Designing a nanobody against an Arm DNA-binding domain

An arginine reaches out from one strand of our target, a positive charge among tyrosines and methionines. The target is an Arm DNA-binding domain-containing protein from Bacteroidales.

Its sequence: MSTTVNVVCYKSKVLKNNESPLMIRVCKDWKMKYQSLGISILPKYWDFKANKPTSKCPNKEYTERLIAEKVKVYTDKVIGFKSQEKNLQQLL

Our starting nanobody: QVQLVESGGGLVQAGGSLRLSCAASGFTVSDADMAWYRQAPGKEREWVAAILFDTGETKYADSVKGRFTISRDNAKNTVYLQMNSLKPEDTAVYYCYVYRGGEYWGQGTQVTVSA

Predicted structure:
Amino acid sequence: MSTTVNVVCYKSKVLKNNESPLMIRVCKDWKMKYQSLGISILPKYWDFKANKPTSKCPNKEYTERLIAEKVKVYTDKVIGFKSQEKNLQQLL
Amino acid sequence: QVQLVESGGGLVQAGGSLRLSCAASGFTVSDADMAWYRQAPGKEREWVAAILFDTGETKYADSVKGRFTISRDNAKNTVYLQMNSLKPEDTAVYYCYVYRGGEYWGQGTQVTVSA
């Protein structure tokens, strides 16, 4: 069974400012797990096919850089804590 | 509030087919990741199939790949599991699952496959 890791705008969840949270979704083994990136975006500014901000997103380039930074922090934690589903769940 | 109601379980002979339904309320099924899990007596609950909201990609456990198909009907706000070529080892309680700010489960529907 393959493991996939995706950044998604989880549009089923709507926050007070009408934005939806950006999440890391991990599909591994017998579970689907979700971790917030601690940032959000209006769904209309999210390209759900490409899983990145649309061309009309305000401050698109900055937002993309922030997403990449947050993903790197998460990825570094996972690699640094090997062993790996248990430690990943505890960090999430 | 999120509610999931499974139906369509029953007794079926090996080689047979069943279609399970999961009627959802409190959210739109196309906006959230949906999955089916199952639990056989004395075993841990295991993932069976999922459909991802963003891409529409479907994923399957190896034990059911090629036999089971997950789908959704957005007009009825319902997710389905078509189970073909059923085997006795598919006997379990089948649960519908959604992630939406937390994990939500249905009450389950029993599937029993006789030899």

Every structure and every shift in binding here comes from computation, not experiment. Numbering runs sequentially along each chain, following no antibody scheme.

That arginine, target R25, begins salt-bridged to binder D33 in CDR1 and D54 in CDR2, while CDR3 lies against target Y10. Each round edits the parent sequence, our best binder so far.

Binder D33 also hydrogen-bonds to target Y10 and Y34, and binder D54 to target N51. What follows from D to N at position 33 and D to I at position 54? Computed binding goes down sharply, and no reliable pose emerges. Losing both charges beside the arginine is the likely cause.

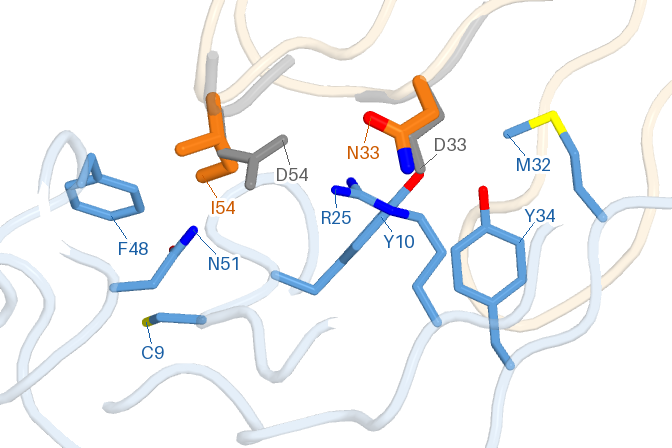
The edits at positions 33 and 54, old side chains gray and new ones orange, with target Y10, R25, Y34 and N51 in blue. Throughout, dashed lines are the polar contacts of just the one model drawn; the discussion ignores those that don't recur across predictions.

In CDR3, R100 rests on target S12 and bonds to its backbone. What about R to D at position 100? Predicted affinity is higher, and this becomes the parent sequence. The aspartate hydrogen-bonds to the same serine, and its charge probably suits the flanking target K11 and K13.

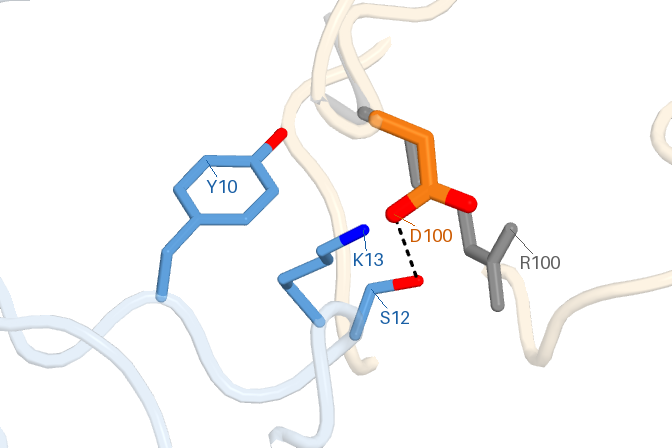
R to D at position 100, with target Y10, S12 and K13.

Binder A50 grazes target M32, binder L52 touches target R25 and M32, and binder E57 has no lasting partner. How do A to S at position 50, L to Y at position 52 and E to T at position 57 fare? They are predicted to be very damaging. Without a dependable pose, the cause stays open.

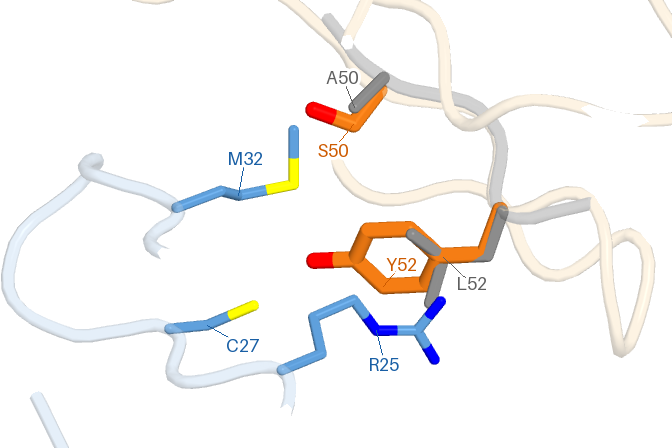
The edits at positions 50 and 52, with target R25, C27 and M32.

Binder F53 and Y99 both lean on target Y10. What if D to V at position 33, beside the arginine, joins F to I at position 53 and Y to R at position 99? Predicted affinity is far lower, with no convincing pose, plausibly because a salt bridge and two rings vanish together.

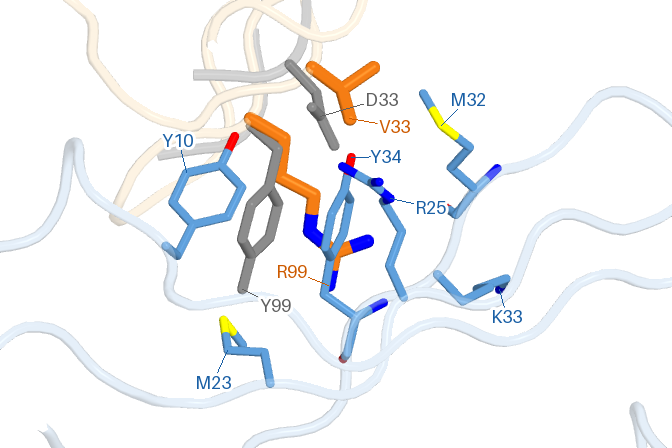
The edits at positions 33 and 99, with target Y10, R25 and Y34.

Binder A50 and G56 make little or no contact, while binder Y99 covers target Y10, M23 and Y34. What of A to S at position 50, G to D at position 56 and Y to F at position 99? Computed binding goes up, and all three carry forward. The phenylalanine keeps that packing, though a backbone hydrogen bond goes, and the other two add no contacts. A less polar ring may suit this patch, but this round isolates nothing.

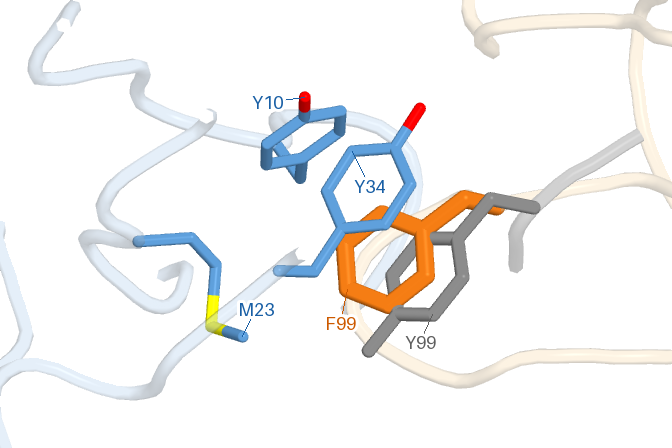
Y to F at position 99, with target Y10, M23 and Y34.

Binder D33 and F99 share target Y10 and Y34, and binder G101 skims target K13 and P21. What comes of D to T at position 33, F to Y at position 99 and G to A at position 101? The set is predicted to be severely damaging. The binder shifts toward target Q35, V73 and V78, perhaps because an acidic anchor is gone.

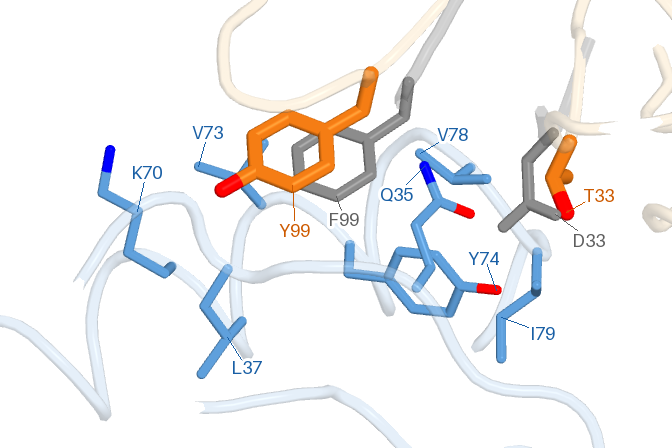
The edits at positions 33 and 99, with target Q35, V73 and V78.

Take that lightly touching glycine alone: what does G to V at position 101 do? Computed binding drops steeply. Valine presses against target Y10, K13 and P21, but binder D33 and W47 lose packing, suggesting that the bulk unsettles the fit elsewhere.

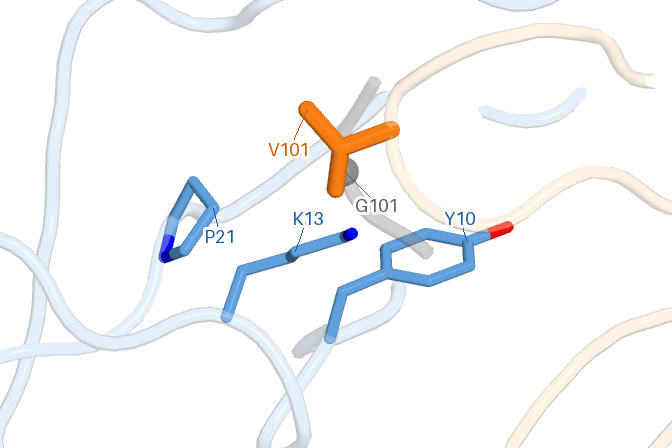
G to V at position 101, with target Y10, K13 and P21.

Binder L52 lies against target R25, and binder E57 remains free. How about L to Y at position 52 with E to T at position 57? Predicted affinity is lower. Tyrosine reaches target C27 and M32 as binder K59 and W47 lose them, so it may merely displace its neighbours, and the lost acid may also matter.

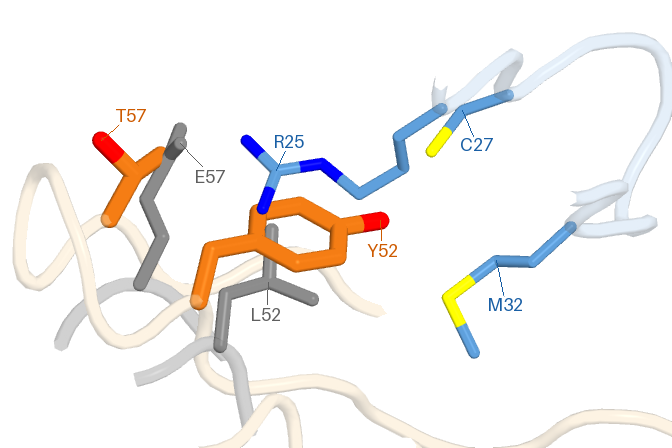
The edits at positions 52 and 57, with target R25, C27 and M32.

And if L to Y at position 52 comes with Y to N at position 97, where the CDR3 tyrosine touches target Y34? This pair is predicted to be advantageous and enters the parent sequence. Binder Y52 covers target R25 and M32, while binder N97 makes no steady contact. The outcome with tyrosine at 52 apparently depends on the accompanying edit.

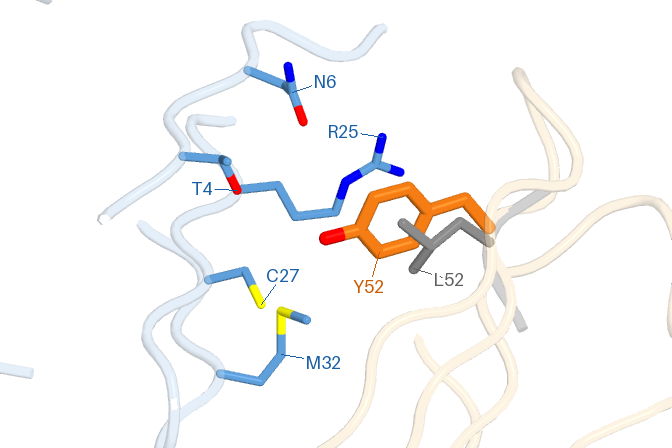
L to Y at position 52, with target R25, C27 and M32.

Binder D31 has a backbone hydrogen bond with target S12, binder Y52 covers the arginine, and binder F53 nestles among target V8, Y10, K11 and F48. What do you expect from D to F at position 31, Y to H at position 52 and F to Y at position 53? Computed binding goes far down, leaving no trustworthy pose. Any of the three could be responsible.

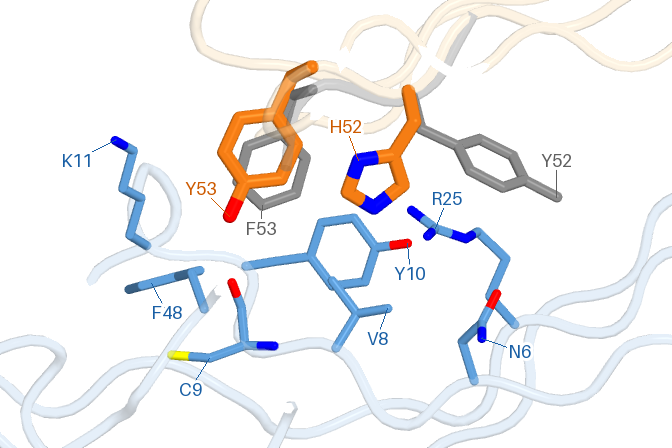
The edits at positions 52 and 53, with target V8, R25 and F48.

Binder K59 touches target C27, and binder F53 and F99 meet target Y10. What about F to Y at position 53, K to N at position 59 and F to V at position 99? Predicted affinity is much lower and the pose uncertain. The added hydroxyl may fit poorly, or valine may be too small.

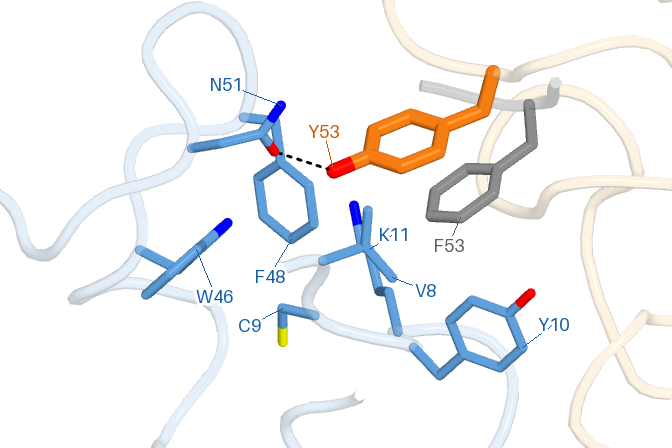
F to Y at position 53, with target V8, Y10 and F48.

Binder D100 now only brushes target Y10 and K13. Does D to R at position 100 matter? It is predicted to be highly damaging, with no settled pose. Repulsion from the target's lysine is a reasonable guess.

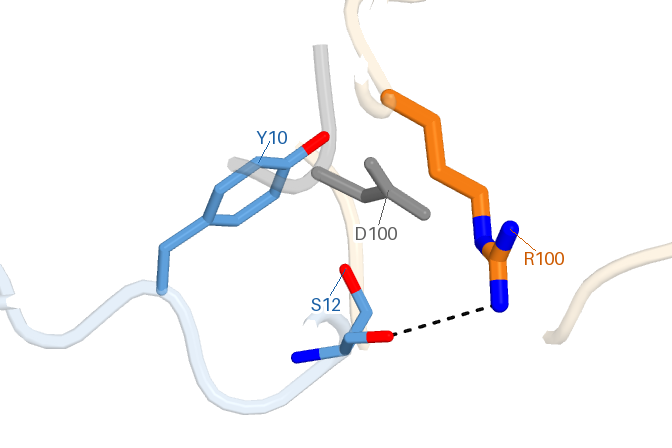
D to R at position 100, with target Y10 and S12.

Binder D54 pairs with target R25. What happens with D to H at position 54? Computed binding goes down heavily, and no clear pose remains. Mostly neutral histidine presumably cannot replace the salt bridge.

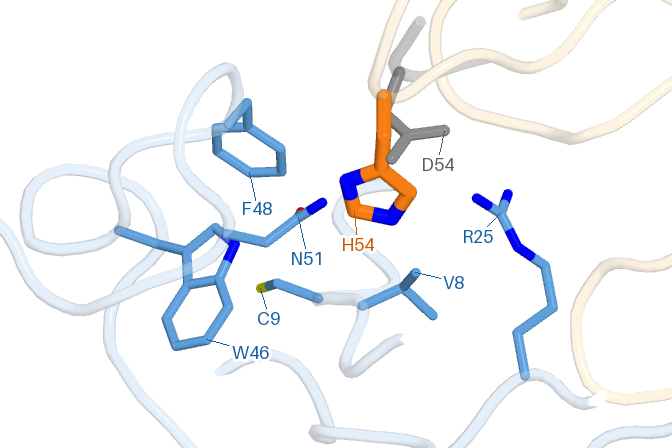
D to H at position 54, with target R25, F48 and N51.

How does F to I at position 53 fare alone, where the ring meets target V8, Y10, K11 and F48? Predicted affinity is far lower. Isoleucine retains only target Y10, and binder W47 loses much of its packing. A branched chain seemingly cannot fill the ring's space.

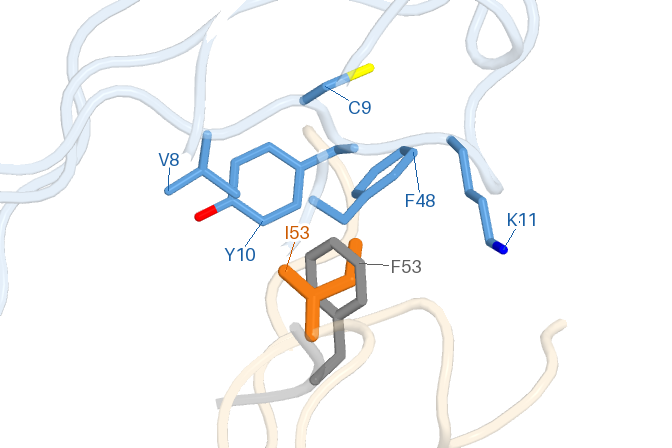
F to I at position 53, with target V8, Y10, K11 and F48.

Binder D33 and Y52 hold target R25, and binder K59 meets target C27. What of D to N at position 33, Y to S at position 52 and K to H at position 59? Together they are predicted to be very damaging, and no credible pose appears. A weaker grip on the arginine is a likely contributor.

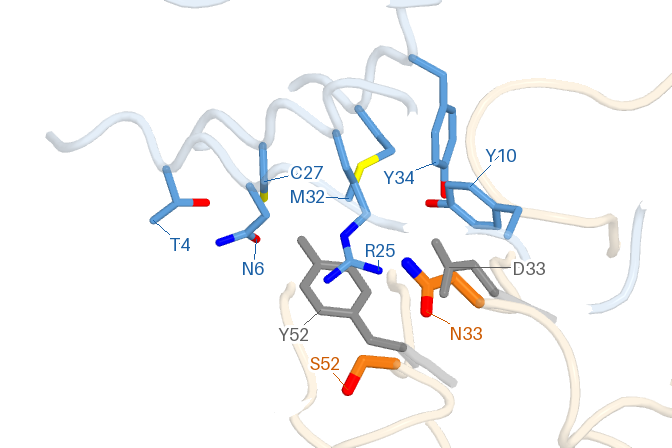
The edits at positions 33 and 52, with target R25, M32 and Y34.

What does F to Y at position 99 do by itself, against target Y10, M23 and Y34? Computed binding goes down. The ring keeps its partners, but binder framework residues D62 and K65 let go of target D29. Phenylalanine seems preferred, though the local contacts do not explain why.

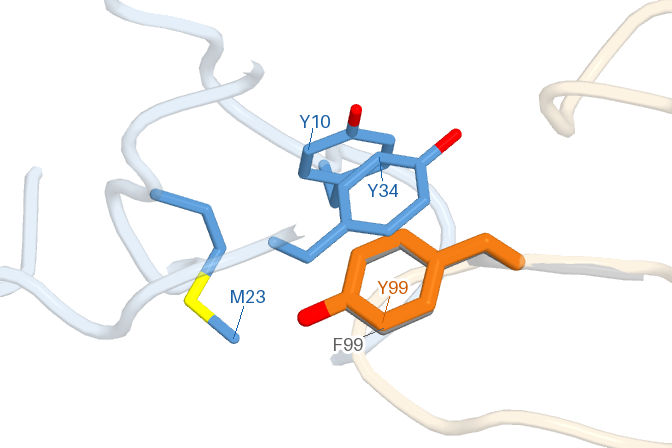
F to Y at position 99, with target Y10, M23 and Y34.

Binder Y52 covers target R25, while binder F99 and D100 adjoin target Y10. Where do Y to P at position 52, F to P at position 99 and D to N at position 100 lead? To much lower predicted affinity and no reliable pose. Two rings and a charge disappear, and prolines may distort the loops.

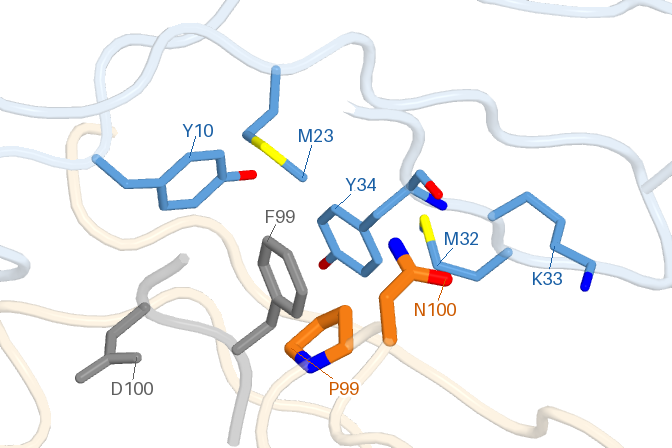
The edits at positions 99 and 100, with target Y10, M23 and Y34.

What about D to S at position 100, in light contact with target Y10 and K13? The edit is predicted to be strongly damaging. Serine still grazes both, while binder D62 loses target D29. Since arginine also fares poorly here, the negative charge is probably what counts.

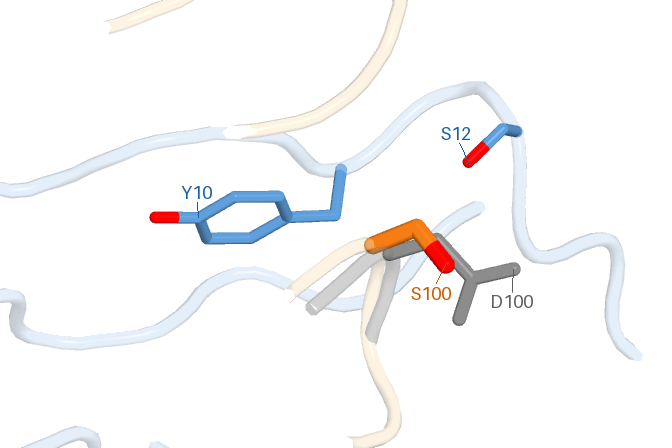
D to S at position 100, with target Y10 and S12.

The best design overall carries S50, Y52, D56, N97, F99 and D100, and its predicted affinity is far higher than at the start.

Its sequence: QVQLVESGGGLVQAGGSLRLSCAASGFTVSDADMAWYRQAPGKEREWVASIYFDTDETKYADSVKGRFTISRDNAKNTVYLQMNSLKPEDTAVYYCNVFDGGEYWGQGTQVTVSA

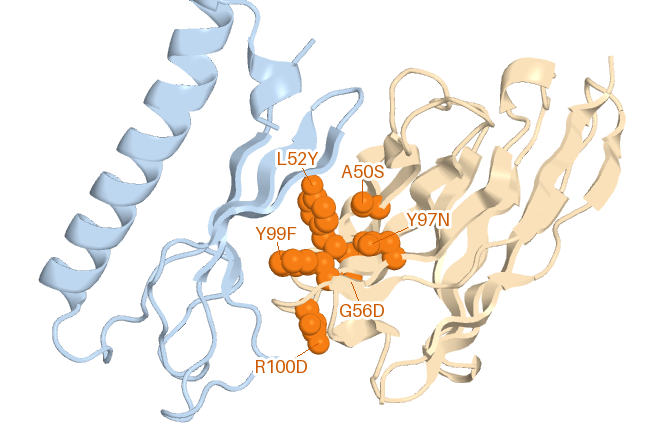
The final complex, target pale blue and binder pale orange, with side chains that differ from the start as orange spheres.

So what does this target want? The predictions favor aspartates at binder positions 33 and 54 to pair with target R25, and another at 100 near target K13. They favor phenylalanine at 53, against target V8, Y10 and F48, and at 99, against target Y10, M23 and Y34. The evidence for binder D33, and for binder Y52 over the arginine, comes only from combined edits. Binder W47, K59, D62 and K65 extend the modelled interface across target C27 to M32, though none is tested alone. The predictions argue against removing those acids, trading the ring at 53 for a branched chain, adding a hydroxyl at 99, or putting bulk in place of glycine at 101.